# Tuning a minibinder against 6-phospho 3-hexuloisomerase

The target is a bacterial 6-phospho 3-hexuloisomerase.

Target sequence: METSQYLSEVIKELQFVPQLISDTESEQLIHSIAAANKVFVAGAGRSGFMIRSLAMRLMHMGIQAYVVGETVTPGLSEGDLLIIGSGSGETKSLASMADKAKKLGASLALLTTSPESTIGKLADIIVKLPGAPKDPSNKNYQTIQPMGSLFEQTLLLYGDALVLRTMKLRKLTSESMYGQHANLE

Starting binder sequence: DNMTPEEYFIYFRVYALKQTPAVADPARRGAVKRQAERRLEEIKRKYPGNERLLRRVERIVRSL

Predicted starting complex, target first:
Amino acid sequence: METSQYLSEVIKELQFVPQLISDTESEQLIHSIAAANKVFVAGAGRSGFMIRSLAMRLMHMGIQAYVVGETVTPGLSEGDLLIIGSGSGETKSLASMADKAKKLGASLALLTTSPESTIGKLADIIVKLPGAPKDPSNKNYQTIQPMGSLFEQTLLLYGDALVLRTMKLRKLTSESMYGQHANLE
Amino acid sequence: DNMTPEEYFIYFRVYALKQTPAVADPARRGAVKRQAERRLEEIKRKYPGNERLLRRVERIVRSL
């Protein structure tokens, strides 16, 4: 099987994702993002890369969005939102960060395959995403991909879909998202 | 409605406070109201002549 055929298989796996997404959970997340003073995102490894892409799009929409680079998040306070992307919901550094955020009075959202995880038990908003590695009990999707690849791909694409939905709710266009006024003085 | 995209964004940030789980939590409800009040003050400073936007935002704050 060549690279293009493997890409076709990856796309086929992703085709089942939309029917596993809760629009109710997604709307709760959208409203929490809009309501927040500041939005902070965190994730480990490839999940961290995918959640960073969401933060960039939030910034494009005029939201104060930040990527947590350390275990301490300076300036996180009551009225802010921490969004964690974690397949397992068990990463120790992320769990410590989630606990600190809750103690500071911030809201916590988790994008995860595991709502009942350690971080899930702390979260105010949970969005369940598919893509857990090696779940033989789920016959509706299987993956040929290693580790948490399907979850990570879902996290990226879900973030993009969330942005499109947010743009719709706010009556934004791609053009309006970029301040195109040239001040030629 | 005749709101500009910028006005709708400002309105939506206040409207969204009513839609979060925090508003239903007795321990967090007061903080939500204070946050809404601070946003109204900011909007008054930045958009003092926009009476339509201010009235819509004030209505939301009163409902919290």

All structures and binding outcomes here are computed predictions, not measurements.

## 1. F12I

Binder Phe12, in the first helix, rests against His31 and Ala34 on a target helix. In terms of predicted binding, F12I makes the binder far inferior to its parent, the best design so far, which here is the starting one.

The model finds no reliable way to dock the variant. Isoleucine is still hydrophobic, but it is shorter and branches near the backbone, so it probably cannot cover the surface that a flat ring does.

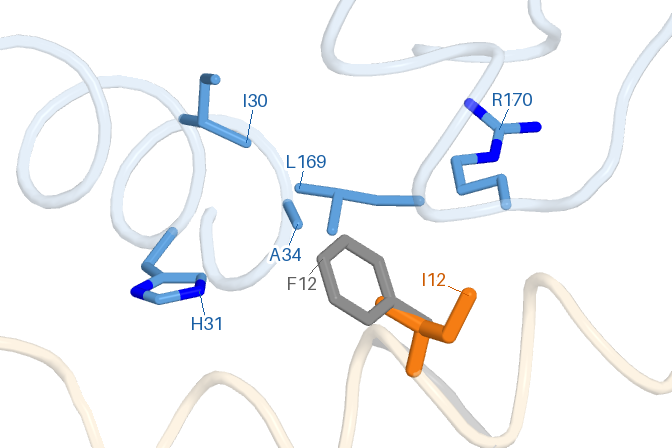
F12I on the parent's pose near target His31 and Ala34, with the old side chain in gray, the new one in orange and target residues in blue. The close-ups each come from a single predicted structure, whose polar contacts are dashed; some don't hold up in repeat predictions, and the text doesn't count them.

## 2. R28V/A31E/R34V

Binder Arg28 forms a salt bridge with target Asp124 and a hydrogen bond with Ser107, despite the nearby positive charge of Lys102. Along the binder's second helix, Ala31 touches target Glu78 and Arg34 pairs with its charge. The computed consequence of R28V/A31E/R34V for complex formation is a large loss.

No dependable complex emerges. The valines cannot form salt bridges, and the new glutamate would bring a negative charge toward target Glu78. Any of these changes could be responsible.

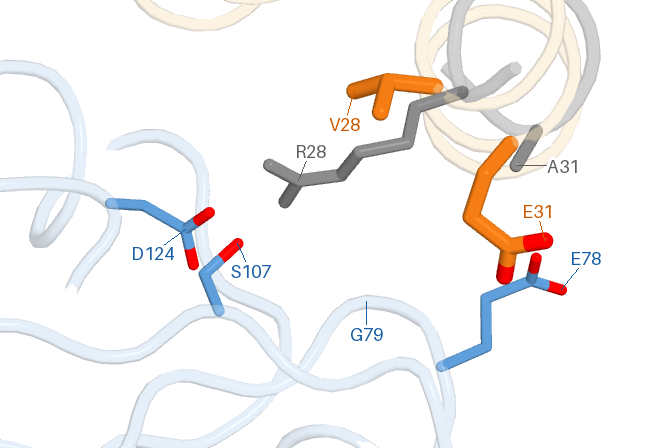
R28V and A31E on the parent's pose, with target Glu78, Ser107 and Asp124.

## 3. F9L/Q35I/R39Y

Binder Phe9 lies against target Arg170. Binder Gln35 hydrogen-bonds to the backbone of target Ala35 and Gly79, binder Arg39 to that of Ala35 and Ala36, and both bond to target Asn37. With F9L/Q35I/R39Y in place, the binder is expected to bind much worse.

Its placement becomes uncertain. Isoleucine has no side-chain hydrogen-bond donor, and tyrosine is unlikely to reproduce arginine's bonding pattern. The loss may come from this polar network, though the ring at position 9 is gone too.

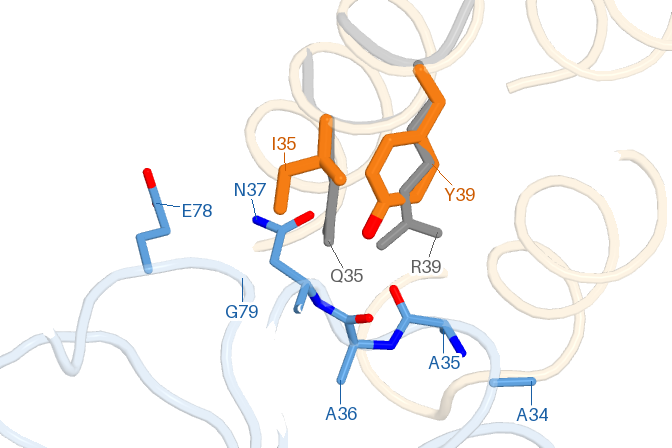
Q35I and R39Y on the parent's pose, with target Ala35, Ala36, Asn37 and Gly79.

## 4. R39A

This substitution concerns only binder Arg39, which reaches target Ala35, Ala36 and Asn37 where a helix turns into a loop. For predicted binding, R39A leaves the binder far behind the parent.

The model cannot settle on a complex. Backbone carbonyls at a helix end are good partners for arginine's positively charged, hydrogen-bond-donating tip. Alanine offers neither reach nor donors, which likely explains the drop.

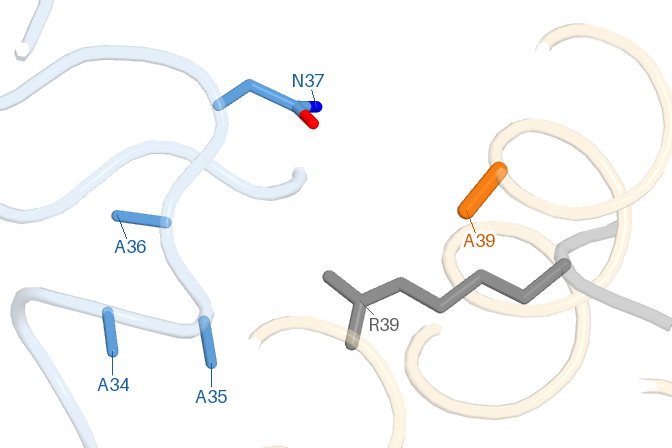
R39A beside target Ala34, Ala35, Ala36 and Asn37.

## 5. L17V

Binder Leu17, in the first helix, makes a nonpolar contact with target Ala35. The modelled effect of L17V on complex formation is a steep loss.

No convincing docked arrangement remains. Because alanine barely protrudes, the binder has to span the gap, and valine may be too short. Valine is also a poorer helix former than leucine.

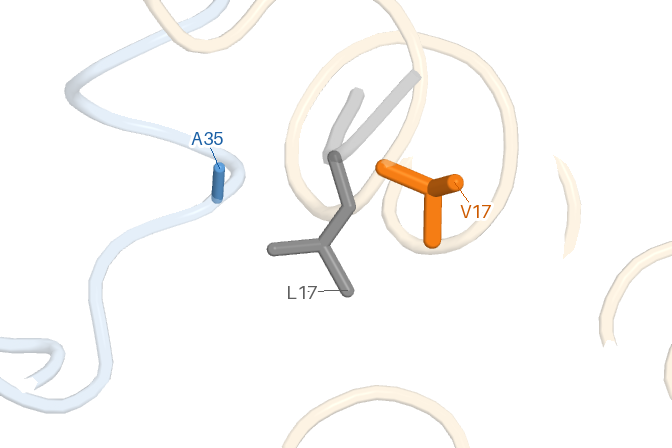
L17V on the parent's pose, opposite target Ala35.

## 6. R13N

Binder Arg13 only grazes the target stretch from Ala34 to Asn37. Carrying R13N, the binder is predicted to bind far worse.

The variant has no trustworthy pose, and such light contacts do not readily explain so large an effect. Arginine's reach or charge may matter near the target's helix end, or asparagine may weaken the binder's own helix.

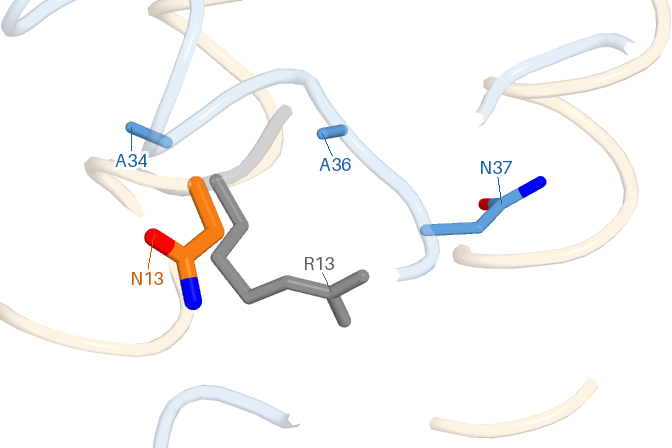
R13N near target Ala34, Ala36 and Asn37.

## 7. R28K

Here binder Arg28, the partner of target Ser107 and Asp124, is exchanged for the other strongly basic residue. As a predicted binder, the R28K variant is far inferior to the parent.

Docking is again unreliable, so positive charge alone appears insufficient. Arginine's broad, flat guanidinium group can bond to separate partners at once, which lysine's compact amino group probably cannot manage here.

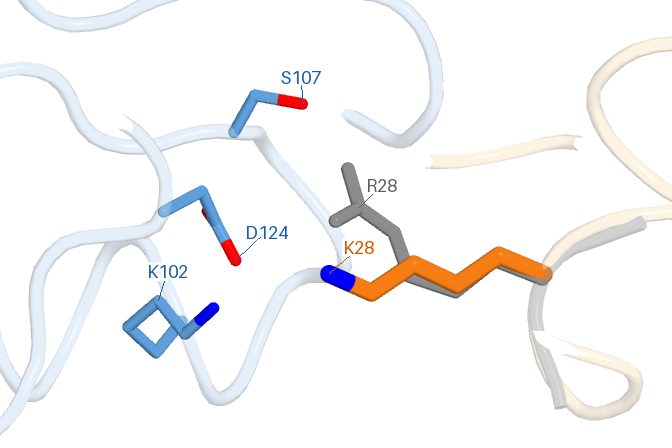
R28K on the parent's pose, with target Lys102, Ser107 and Asp124.

## 8. F12Y

This substitution adds a hydroxyl to binder Phe12, the ring that sits on target His31 and Ala34. The predicted consequence of F12Y for complex formation is a gain, and the variant becomes the parent.

Tyr12 keeps the contact with target Ala34 and now hydrogen-bonds to His31. Taken with F12I, this suggests that the site suits an aromatic ring and rewards a polar tip that can engage the histidine.

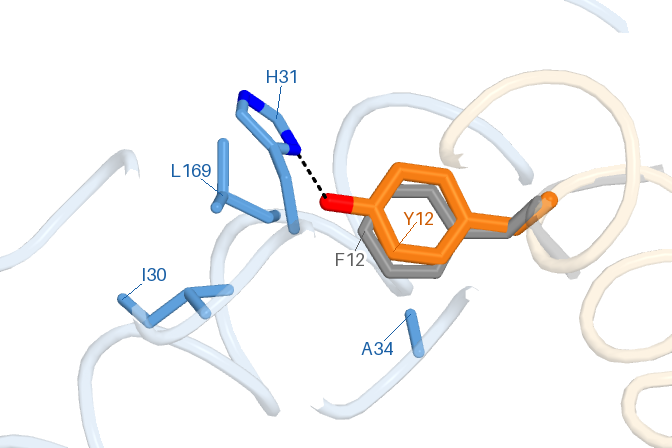
F12Y with the old binder laid onto the new pose, beside target His31, Ala34 and Leu169.

## 9. F9R/A16G/Q35R

In the parent, binder Phe9 touches target Ile63 and Arg170, while Ala16 fits against target His31, Ala34 and Ala35. Binder Gln35 bonds to target Asn37 and nearby backbone. With F9R/A16G/Q35R, binding is expected to be much weaker.

The model offers no firm placement. Arg9 would face the like charge of target Arg170, glycine removes a snug methyl group and loosens helices, and Arg35 may be too long for glutamine's niche. Their separate costs are unknown.

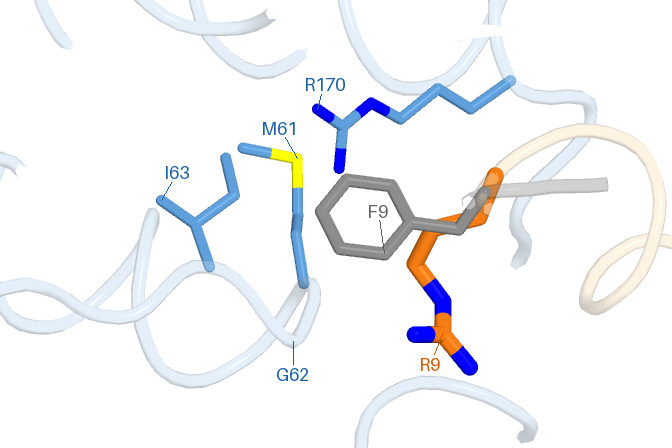
F9R near target Met61, Gly62, Ile63 and Arg170.

## 10. L17F

Binder Leu17, which touches target Ala35, is now exchanged for an aromatic residue. In predicted binding, L17F makes the binder superior to the parent, and it is carried forward alongside F12Y.

Phe17 still lies on target Ala35, and contacts shift elsewhere. Binder Pro21 picks up target Gln28 and binder Gln35 settles against Gly79, while binder Thr20 and Ala31 leave target Ser32 and Glu78, respectively. The order of valine, leucine and phenylalanine suggests that a larger hydrophobic group fills this space better.

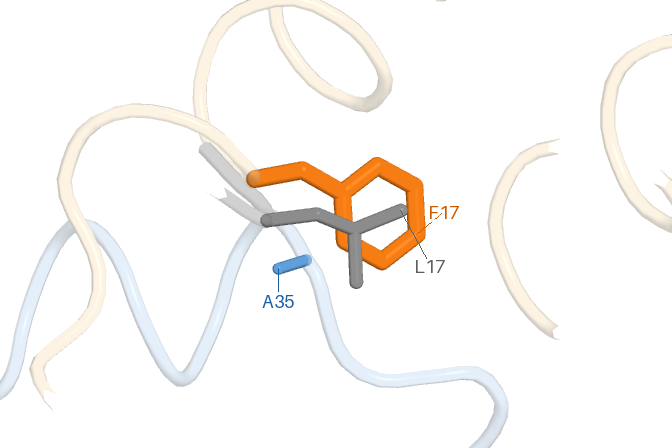
L17F opposite target Ala35.

## 11. R28H

Binder Arg28 still links target Ser107 and Asp124 in the new parent. The computed effect of R28H on complex formation is a loss.

His28 makes no lasting contact with the target. Histidine is shorter than arginine and mostly neutral, so it probably cannot reach or replace the salt bridge. The contacts do not explain why this drop is milder than the one with lysine in an earlier parent.

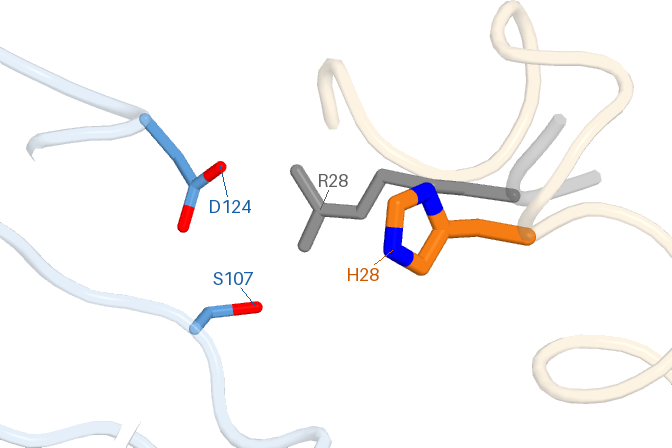
R28H near target Ser107 and Asp124.

## 12. Y8W/F9D/A16G

Binder Tyr8 leans on target Ser174 and Met177, and Phe9 on target Gly62, Ile63 and Arg170. Binder Ala16 sits against the target helix at His31, Ala34 and Ala35. Once Y8W/F9D/A16G is in place, the binder is predicted to bind much worse.

No well-defined complex is found. Aspartate could in principle pair with target Arg170, but it is short and, like glycine, unfavorable within a helix. Tryptophan adds bulk as well, so no single substitution can be blamed.

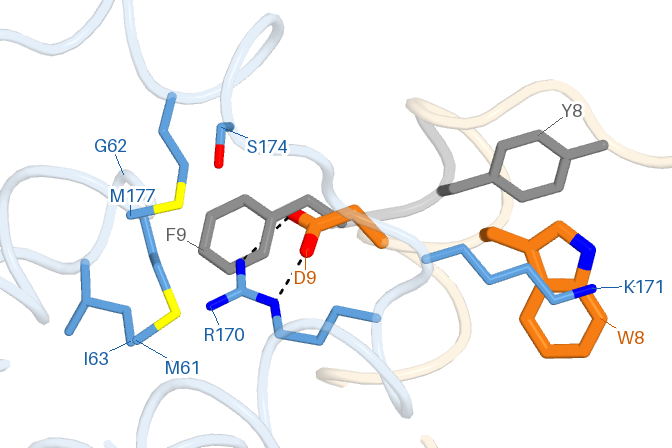
Y8W and F9D with target Ile63, Arg170, Ser174 and Met177.

## 13. F9E/V23Y/R55N

Binder Phe9 contacts target Gly62, Ile63 and Arg170. Binder Val23, in a loop, has no persistent target partner, and Arg55, in the third helix, forms a salt bridge with target Glu185. For predicted binding, F9E/V23Y/R55N puts the binder ahead of the parent, and all three substitutions are kept.

Glu9 lies along target Arg170 and forms a salt bridge with it, while neither Tyr23 nor Asn55 holds onto the target. Binder Tyr8 moves from target Ser174 to Arg170 and Lys171, Tyr11 leaves target Thr173 and Met177, and Thr20 regains target Ser32. The new charge pair is an appealing explanation, but this variant does not isolate it.

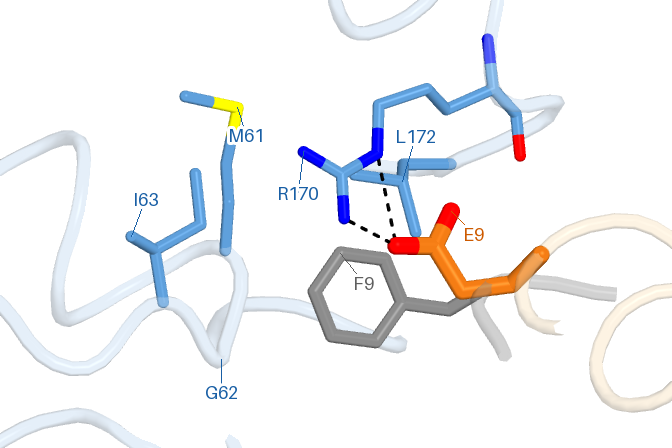
F9E near target Ile63, Arg170 and Leu172.

## 14. R28E

Binder Arg28 now bonds to the backbone of target Ala106 as well as to Ser107 and Asp124, with Lys102 still close. The modelled consequence of R28E for complex formation is a large loss.

The variant cannot be docked with confidence. A negative charge might suit target Lys102, but it would repel Asp124, and glutamate cannot donate arginine's hydrogen bonds. Those partners seem to matter more than the nearby lysine.

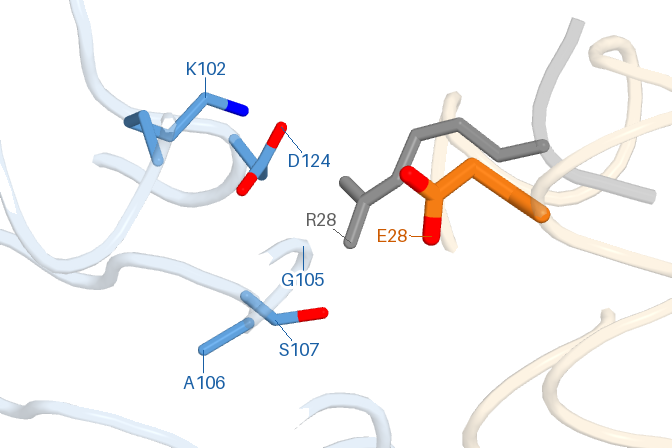
R28E on the parent's pose, with target Lys102, Ala106, Ser107 and Asp124.

## 15. Y12P/A22Q/R28L

Binder Tyr12 hydrogen-bonds to target His31 and nestles against Ala34, Leu169 and Arg170. Binder Ala22 just brushes target Ser107, and Arg28 holds its polar cluster around target Asp124. With Y12P/A22Q/R28L, the binder is expected to bind far more weakly.

No credible pose survives. Proline removes the ring and tends to break helices, while leucine cannot make polar bonds. Both positions have proved sensitive alone, so either could account for the result, and Gln22's effect is unknown.

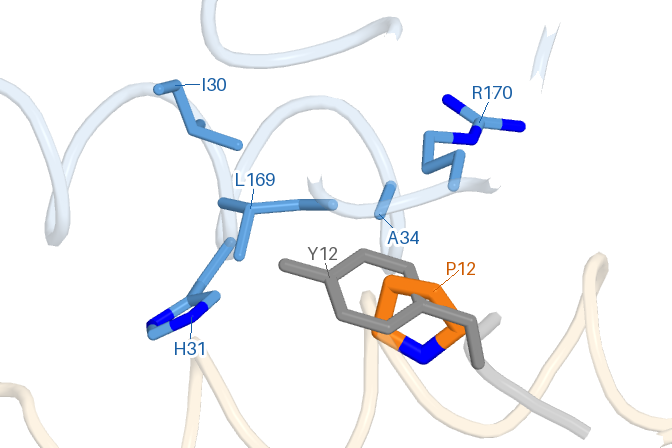
Y12P on the parent's pose, with target His31, Ala34, Leu169 and Arg170.

## 16. E9L

Binder Glu9 both touches target Arg170 and pairs with its charge. In predicted binding, E9L makes the binder far inferior to the parent.

The complex is no longer reliably placed, which supports a real role for Glu9. Earlier parents managed with phenylalanine, whose ring can lie favorably against an arginine. Leucine offers neither that ring nor a negative charge, a likely reason for the loss.

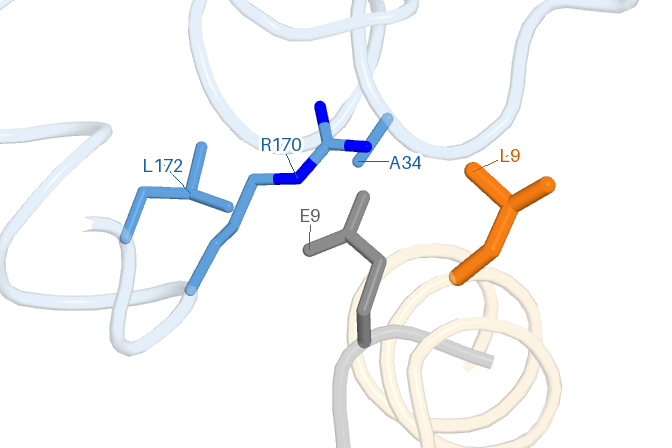
E9L on the parent's pose, with target Ala34, Arg170 and Leu172.

## 17. D1W

Asp1, at the binder's N-terminus, has only a glancing contact with target Lys171. The computed effect of D1W on complex formation is a large loss.

Trp1 finds no stable partner on the target, and the contacts do not account for the size of the drop. Losing a negative charge near target Lys171 might contribute.

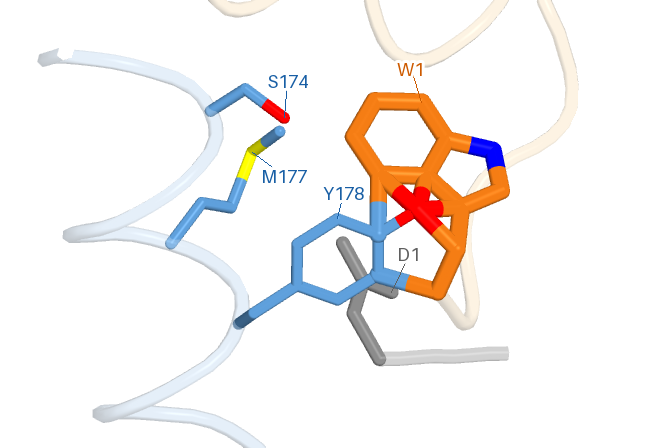
D1W with the old binder laid onto the new pose, near target Ser174, Met177 and Tyr178.

## What this target wants from a binder

The best design is variant 13, which carries F9E/F12Y/L17F/V23Y/R55N. It is predicted to bind far better than the starting design, with a confidently modelled interface.

Final binder sequence: DNMTPEEYEIYYRVYAFKQTPAYADPARRGAVKRQAERRLEEIKRKYPGNERLLNRVERIVRSL

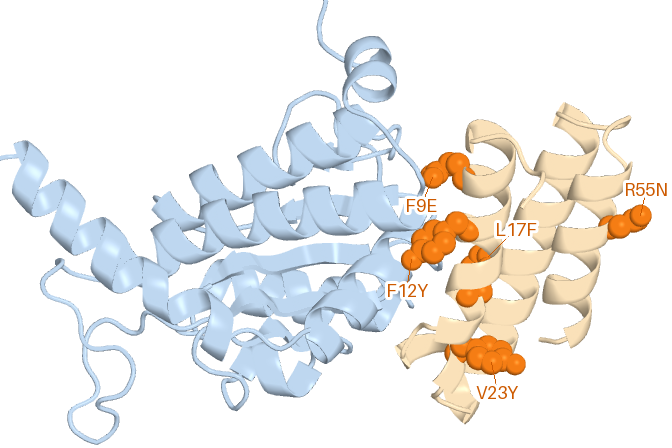
The final complex, with the target in pale blue, the binder in pale orange and side chains that differ from the start as orange spheres.

On the binder's first helix, the predictions favor aromatic rings against the target helix spanning His31 to Ala35: tyrosine at 12, bonding to His31, and phenylalanine at 17, covering Ala35. Binder Ala16 fits closely against the same surface, though it was never changed alone. Target Arg170 is well served by glutamate at binder position 9, with Tyr8 alongside.

The predictions also favor keeping the binder's arginines at 13, 28 and 39. In the final model, Arg13 and Arg39 bond to the target backbone from Ala34 to Ala36, and Arg28 engages target Ala106, Ser107 and Asp124. Binder Gln35 joins the network around target Asn37, but was only replaced in combination. Tyr23 and Asn55 have no demonstrated benefit of their own.

The predictions disfavor shorter, branched side chains at binder positions 12 and 17, leucine at 9, tryptophan at 1, and every tested replacement for those three arginines, even lysine at 28.